The target is a protein from a bilaterian animal, annotated only as "putative member c", and the chain studied here may be a single domain of it. Its binding site is mostly helical, with contributions from strands and loops.

Target sequence: MDVASTVAYFYPRLLPLHDVDVDAVDLPVALRCTAEKVREDGVYLLENGIHMFMWIGMAVDPDFLQNVFAQPVAVRIDIDKTALLELNTPISRRVRDIVARVRAERQRCMRLTLVRQGDKMELVFRQFLVEDRHGEASPSYVDFLCHLHKEIRNLLS

The starting binder is an 88-residue miniprotein of three helices: GAGLQKQKGILERLVAQLDKIYKAPGPDPKLQEEFHQSQVEFMDLFIDLVKQGEDLEILLRMLRIFIAITNRYKEIIEKKIAAEEARN

Backbone model:
Amino acid sequence: MDVASTVAYFYPRLLPLHDVDVDAVDLPVALRCTAEKVREDGVYLLENGIHMFMWIGMAVDPDFLQNVFAQPVAVRIDIDKTALLELNTPISRRVRDIVARVRAERQRCMRLTLVRQGDKMELVFRQFLVEDRHGEASPSYVDFLCHLHKEIRNLLS
Amino acid sequence: GAGLQKQKGILERLVAQLDKIYKAPGPDPKLQEEFHQSQVEFMDLFIDLVKQGEDLEILLRMLRIFIAITNRYKEIIEKKIAAEEARN
Repeated sequence: MDVASTVAYFYPRLLPLHDVDVDAVDLPVALRCTAEKVREDGVYLLENGIHMFMWIGMAVDPDFLQNVFAQPVAVRIDIDKTALLELNTPISRRVRDIVARVRAERQRCMRLTLVRQGDKMELVFRQFLVEDRHGEASPSYVDFLCHLHKEIRNLLS
Repeated sequence: GAGLQKQKGILERLVAQLDKIYKAPGPDPKLQEEFHQSQVEFMDLFIDLVKQGEDLEILLRMLRIFIAITNRYKEIIEKKIAAEEARN
């Protein structure tokens, strides 16, 4: 096991999908995982080696939504689906290829969850947008562990 | 309900696994794989519980604990790998 594989395993990537070149084979360039990069007119794949989220803005180009989701507007998309439609459009194939390539690179069968802007799952998605620069003042391991035991004990009391 | 209790149990398992990894003399791929499998189990059940309409406030508290565990795990593993490379 090498360090690069282990570190990549825990670092989330935020990949823009709305403006990808349909003829390219490489993954799009990752964005910093910050809310500032997530725009209402964009569609983004966030993946962290454990799970994948596809965030869909409310102002996304209707042509993109039609060609990937078979819906002209975000509100009509069935976000309970766990798999992308297999439409015969270049962008549908490109998006599916990107998801497949991420799974192959991670060597993990990560579930995909669709997230529509404004829905409750967006609150979950936003927890993975790390905006930190170098946050350093970690407690000692013993203090951390004690804190976790207290937090977990109090969850369902 | 029963789903939230199961989710809490996974958090307890993750903490126990983290402690084993911390105390191990070096990087241990088997412990790391078991930990990752528990992380996946947590996320899969978590998403299901959110979709089922379980208490989102409690679920988000659980998620913050999970993220904290995951961040500390990353630190521990990075230090163990650096220490092993220094010995070799």

Binder helix 1 lies along the target's C-terminal helix, from Tyr141 towards Leu156. Helix 2 crosses target Ile50, Arg111 and Met121, while helix 3 runs from target Leu155 past Phe128 to Phe10. All structures and effects on binding described here are computed by a prediction model, not measured in a laboratory. Each design is made from the best so far, the incumbent, and its substitutions carry forward only if it beats that incumbent.

The first design combines Y22H and E85K, and it is a better predicted binder than the start. In binder helix 1, histidine packs against target Tyr141 as tyrosine did, so a smaller ring seems sufficient. Near the end of helix 3, the new lysine only grazes target Val3, where glutamate had no stable partner. These contacts do little to explain the gain, but both substitutions enter the incumbent.

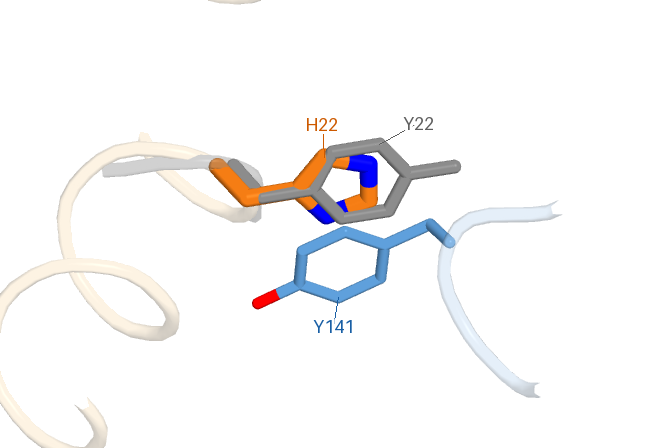
Y22H beside target Tyr141, with the old side chain in gray, the new one in orange and target residues in blue. In every panel, a dashed line is a polar contact in that particular model; some don't hold up in repeat predictions, and the text doesn't count them.

With L11K and I67V, computed binding goes down sharply, and no reliable pose emerges. In the incumbent, binder Leu11 rests on target Ile152, and binder Ile67, in helix 3, on target Gln127 and Phe128. Adding a charge at one greasy contact and trimming the other could each be costly.

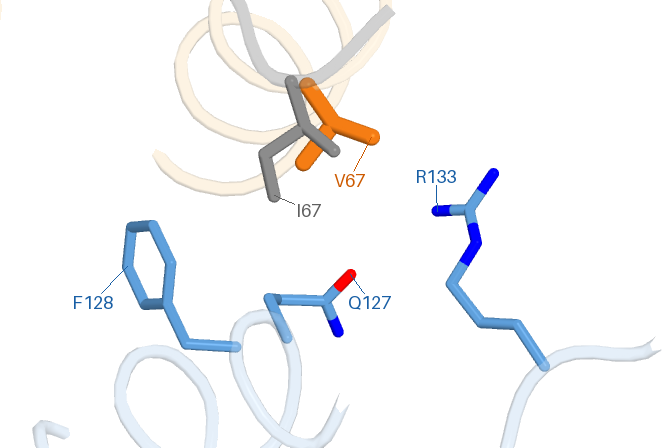
I67V, overlaid on the incumbent's pose, with target Gln127, Phe128 and Arg133.

The modelled interaction gets stronger with L31Q, Q32M and I69L, which are all kept. Binder position 31 has no steady partner before or after, but its helix 2 neighbor, now methionine, gains packing on target Thr6. Binder Leu69 retains the isoleucine's contact with target Leu148, and binder Glu78 now reaches target Phe10. The extra packing may help, though no single substitution can be credited.

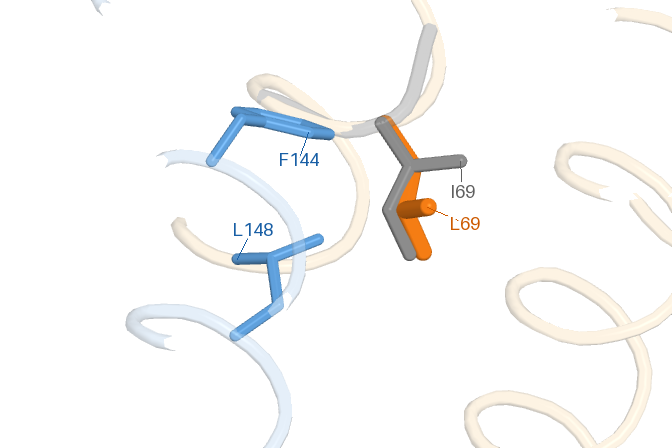
I69L with target Phe144 and Leu148.

A design carrying L56S, I58V and I77Y, all in helix 3, is inferior by the score. Serine gives up light contact with target Lys120 and Leu123, and valine loosens the packing on target Leu156. The tyrosine hydrogen-bonds to the backbone of target Val3 and packs nearby, but binder positions 74, 77 and 78 all stop packing on target Phe10. The new contacts apparently do not repay those losses.

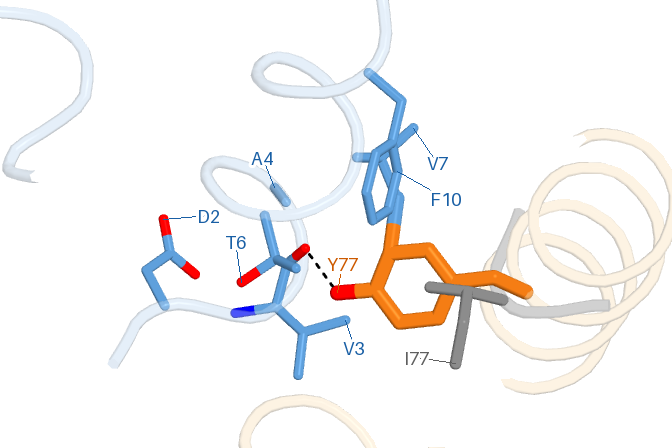
I77Y among target Val3, Thr6, Val7 and Phe10.

Pairing L60S with K74L gives a much poorer predicted binder. Binder Leu60 covers target Leu123 and Val124, whereas the small, polar serine merely brushes target Gln127. At binder position 74, leucine still packs on target Phe10, but its side chain cannot reproduce lysine's hydrogen bond to that residue's backbone. Binder Ile77 and Glu78 lose Phe10 as well.

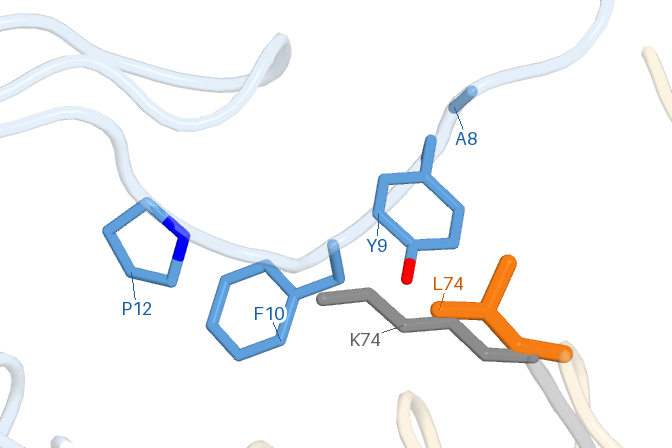
K74L near target Ala8, Tyr9, Phe10 and Pro12.

L4M and L11M together are predicted to bind far worse. The helix 1 leucines pack on target Leu156 and Ile152 respectively, and neither methionine finds a steady partner. Binder Ile58 also leaves target Leu156. Hydrophobicity alone seems insufficient here, perhaps because branched leucine holds its shape better than flexible methionine.

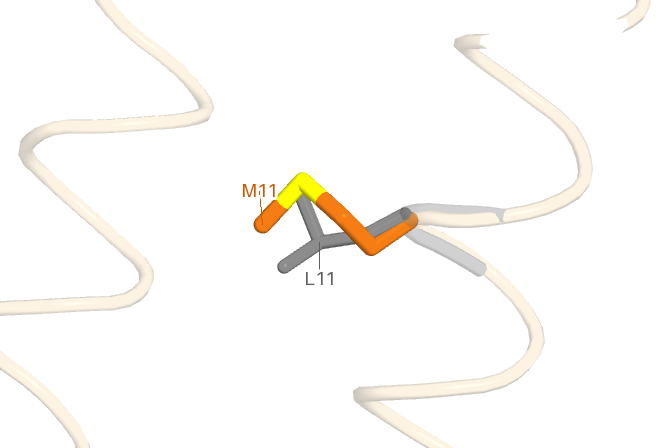
L11M, with the earlier binder overlaid on the new pose and no target residue near enough to draw.

Next come L18W, L69P and Y73S, and the modelled interaction gets much weaker. In helix 1, tryptophan firms up leucine's marginal contact with target Tyr141 and Phe144. In helix 3, however, proline keeps only a trace of the packing on target Leu148, and serine lets go of target Phe10. Proline lacks the backbone NH a helix needs, so distortion may add to the damage.

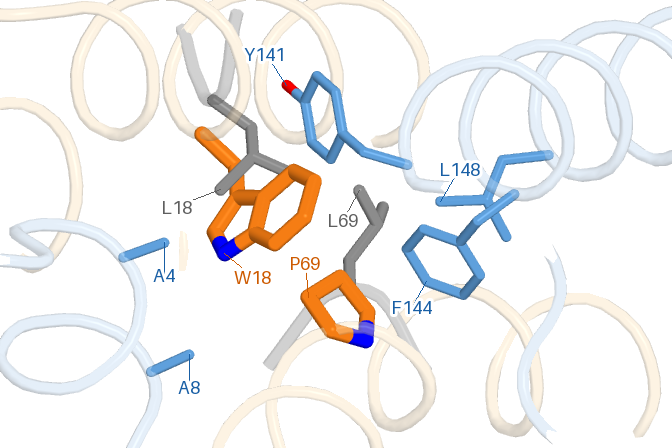
L18W and L69P with target Tyr141, Phe144 and Leu148.

Computed binding drops steeply with I47L and I67E. Binder Ile47, in helix 2, sits among target Phe53, Arg111, Thr113 and Met121, and leucine trades the arginine and threonine for target His51. Glutamate at binder position 67 abandons target Phe128, plausibly because a carboxylate is a poor partner for an aromatic face. Helix 2 also loses hydrogen bonds to target Gly49 and Arg111.

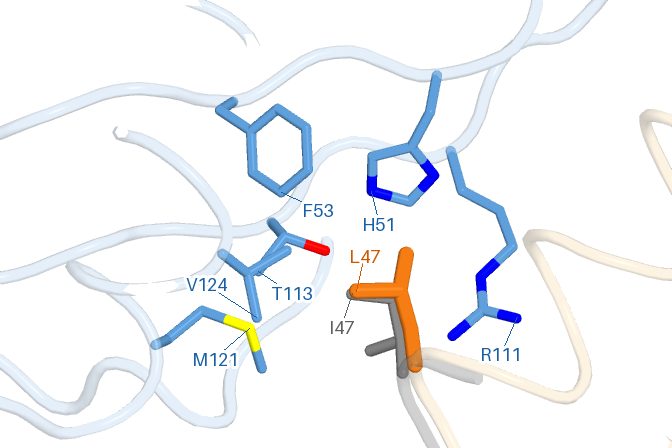
I47L among target His51, Phe53, Arg111, Thr113 and Met121.

The design with Q5M and K74Y is a poorer predicted binder. Methionine packs on target Leu156 just as glutamine did. Tyrosine stays against target Phe10 but lacks the lysine's backbone hydrogen bond, and binder Tyr73, Ile77 and Glu78 leave that ring, although binder Thr70 joins it. Both replacements of binder Lys74 thus lose the same bond, which suggests that it helps to seat helix 3.

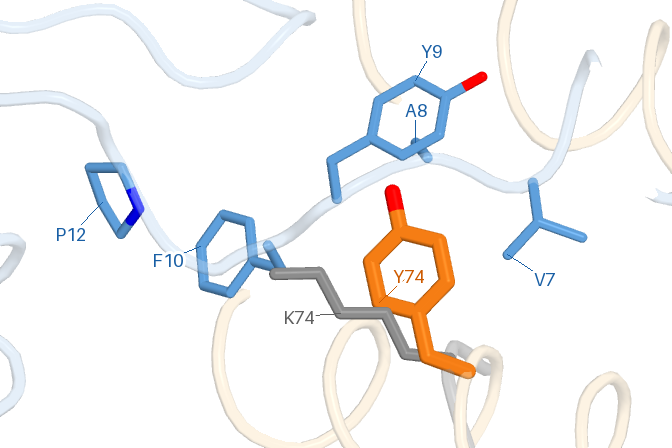
K74Y near target Val7, Tyr9, Phe10 and Pro12.

M43F, I47R and I65A make a design that is far inferior by the score. Phenylalanine preserves the methionine's contacts with target Ile50, His51 and Phe128. Arginine, though, leaves target Phe53 and Met121 and brings a positive charge close to target Arg111, where repulsion is likely. Alanine in helix 3 is too short to maintain the packing on target Glu151, Ile152 and Leu155.

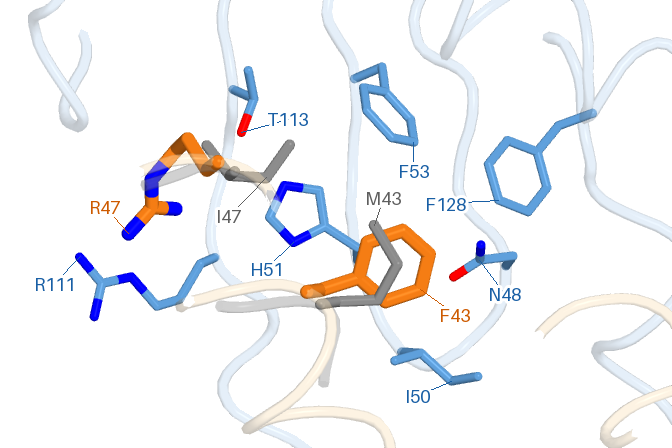
I47R and M43F with target Ile50, His51, Phe53, Arg111 and Phe128.

With K8E, L56S and I67P, the design is predicted to bind much worse, and the model cannot place it with confidence. The incumbent's Lys8 lies across target Ile152 and Leu156, and glutamate shortens that side chain and reverses its charge. Serine removes a peripheral leucine, while proline replaces a partner of target Phe128 and may kink helix 3. Without a dependable pose, these explanations remain guesses.

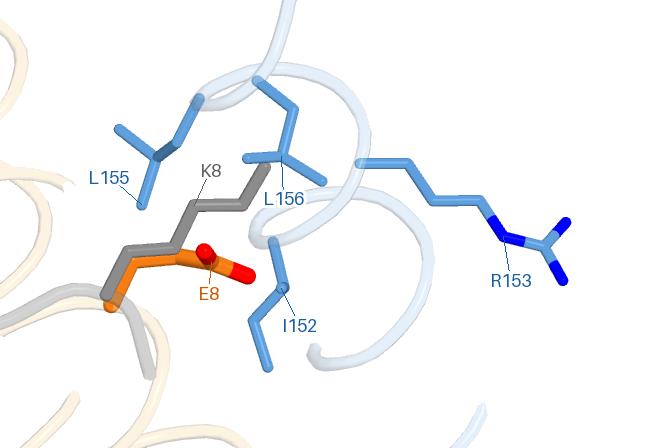
K8E with target Ile152, Arg153, Leu155 and Leu156.

Introducing tryptophans through K51W and L60W makes the modelled interaction far weaker. Binder Trp51 removes a positive charge near target Arg111, keeps target Met121 and adds target Ile79, Asp80 and Lys120. Binder Trp60 keeps target Leu123 but exchanges Val124 for Gln127. Meanwhile binder Ile47 loses target Phe53 and binder Ile67 loses target Phe128, so the bulky rings may be prying central contacts apart.

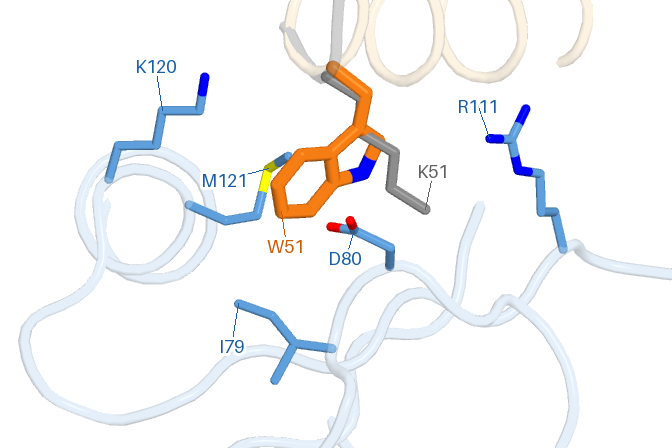
K51W among target Ile79, Asp80, Arg111, Lys120 and Met121.

Computed binding goes up with R61Q and T70D, both in helix 3, and this design becomes the incumbent. Glutamine packs on target Leu155 as arginine did, and aspartate drops threonine's faint contact with target Ile50. Elsewhere, binder Lys8 gains packing and a backbone hydrogen bond at target Leu155, while binder His36 swaps its bond to target Gly49 for packing on Ile50. The benefit may therefore be indirect.

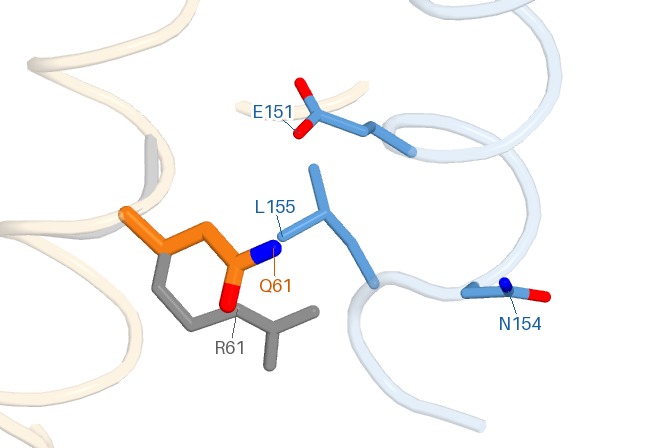
R61Q with target Glu151, Asn154 and Leu155.

D44E with Y73Q is a much poorer predicted binder. Binder Asp44, in helix 2, makes a backbone hydrogen bond with target Arg111, but the longer glutamate hardly meets that residue despite having the same charge. Glutamine at binder position 73 loses target Phe10, as serine did, which hints that an aromatic ring is useful there.

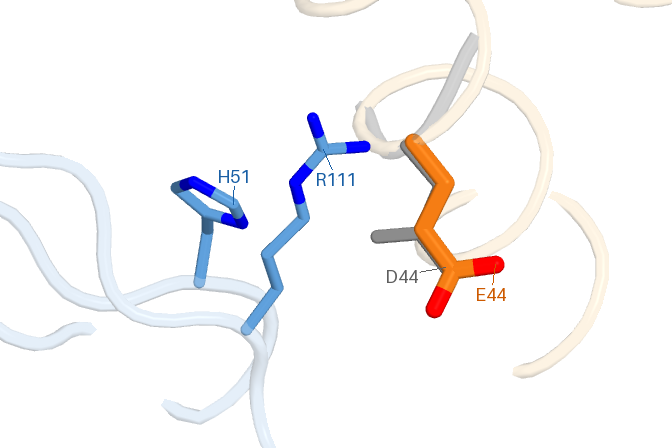
D44E with target His51 and Arg111.

V15T, F46V and E78L leave computed binding about level, so the incumbent stays. Threonine, like valine, only skims the target's C-terminal helix. The valine at binder position 46 loses target Val124, and the leucine at 78 keeps target Phe10 but not the hydrogen bond to Tyr11. These contacts may be dispensable, or offset as binder Met43 gains target Phe53.

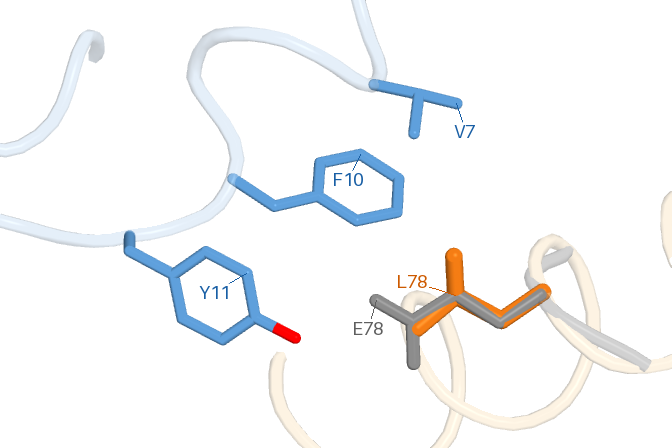
E78L with target Val7, Phe10 and Tyr11.

The helix 3 substitutions A68V and Y73L are far inferior by the score. Valine packs on target Phe144 as alanine did, but leucine has no lasting contact where tyrosine met target Phe10. Binder Lys8 and Gln61 also lose their packing on target Leu155, and a new salt bridge from binder Arg64 to target Glu151 does not appear to compensate.

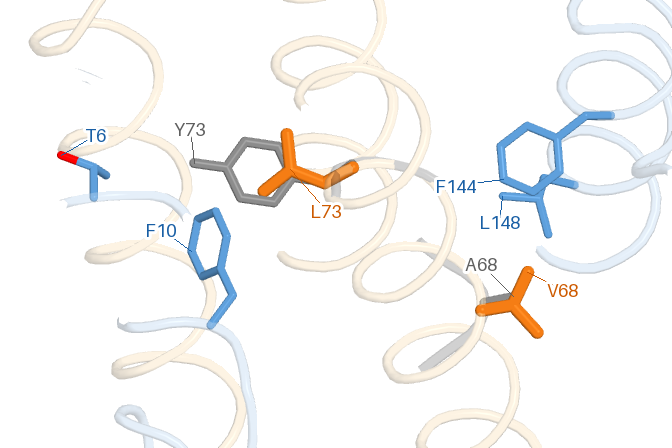
A68V and Y73L with target Thr6, Phe10, Phe144 and Leu148.

Combining H22W, M32N and K51Q sends computed binding far down and leaves the pose uncertain. Tryptophan enlarges the ring facing target Tyr141, and asparagine shortens the side chain covering target Val3 and Thr6. Glutamine removes the charge near target Arg111 but also alters a partner of target Met121. Which change is responsible cannot be told.

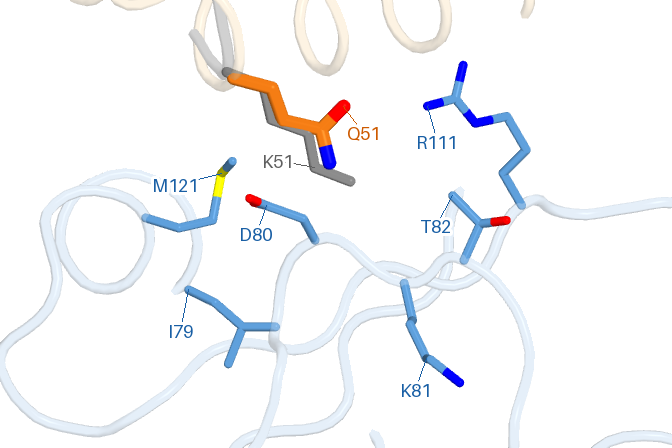
K51Q, overlaid on the incumbent's pose, with target Ile79, Asp80, Arg111 and Met121.

E33I and I47E, both in helix 2, are predicted to bind much worse. Isoleucine forfeits the salt bridge from binder Glu33 to target Arg108. Glutamate at binder position 47 gains a salt bridge to target Arg111 and hydrogen bonds to target His51 and Thr113, yet loses Phe53 and Met121. Polar bonds seem a poor exchange for this packing, although the lost Arg108 bridge could also be to blame.

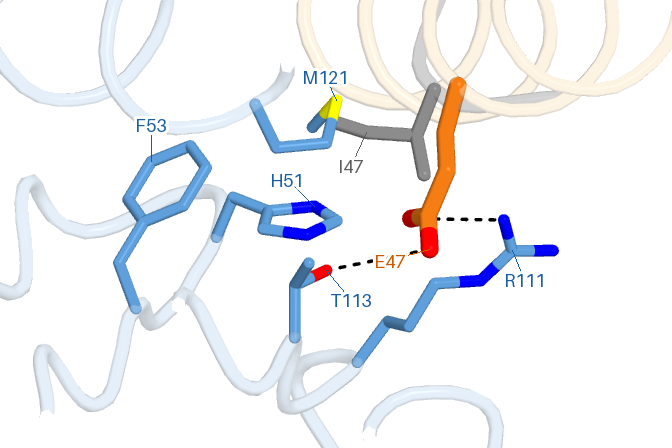
I47E among target His51, Phe53, Arg111, Thr113 and Met121.

The best design overall carries Y22H, L31Q, Q32M, R61Q, I69L, T70D and E85K. It is a far better predicted binder than the start, and its interface is modelled with confidence.

Final sequence: GAGLQKQKGILERLVAQLDKIHKAPGPDPKQMEEFHQSQVEFMDLFIDLVKQGEDLEILLQMLRIFIALDNRYKEIIEKKIAAEKARN

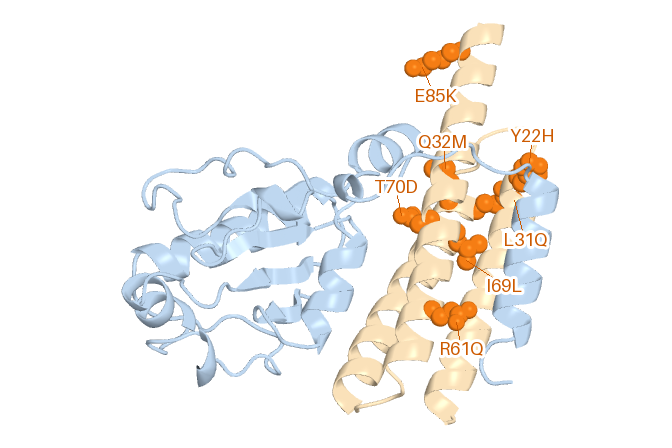
The whole final complex, with the target in pale blue, the binder in pale orange and side chains that differ from the start as orange spheres.

What, then, does this target want? Because substitutions always come in groups, preferences at single positions are inferences. The predictions favor a hydrophobic center, with binder Ile47 against target Phe53 and Met121, binder Ile67 against target Phe128, and binder Leu60 against target Leu123. Along the target's C-terminal end, they favor medium-sized aliphatic side chains at binder positions 4, 11, 58, 65 and 69, with binder Lys8 bonding to the backbone of target Leu155.

Around the edges, the predictions favor binder Tyr73 on target Phe10, binder Lys74 bonded to that residue's backbone, and binder Met32 over target Val3 and Thr6. Acidic binder residues at 33, 44 and 48 suit target Arg108 and Arg111, while binder positions 15, 46 and 78 appear more tolerant. The changes to avoid, by these predictions, are charges at binder positions 11, 47 and 67, prolines within helix 3, and large rings that gain peripheral contacts while central packing is lost.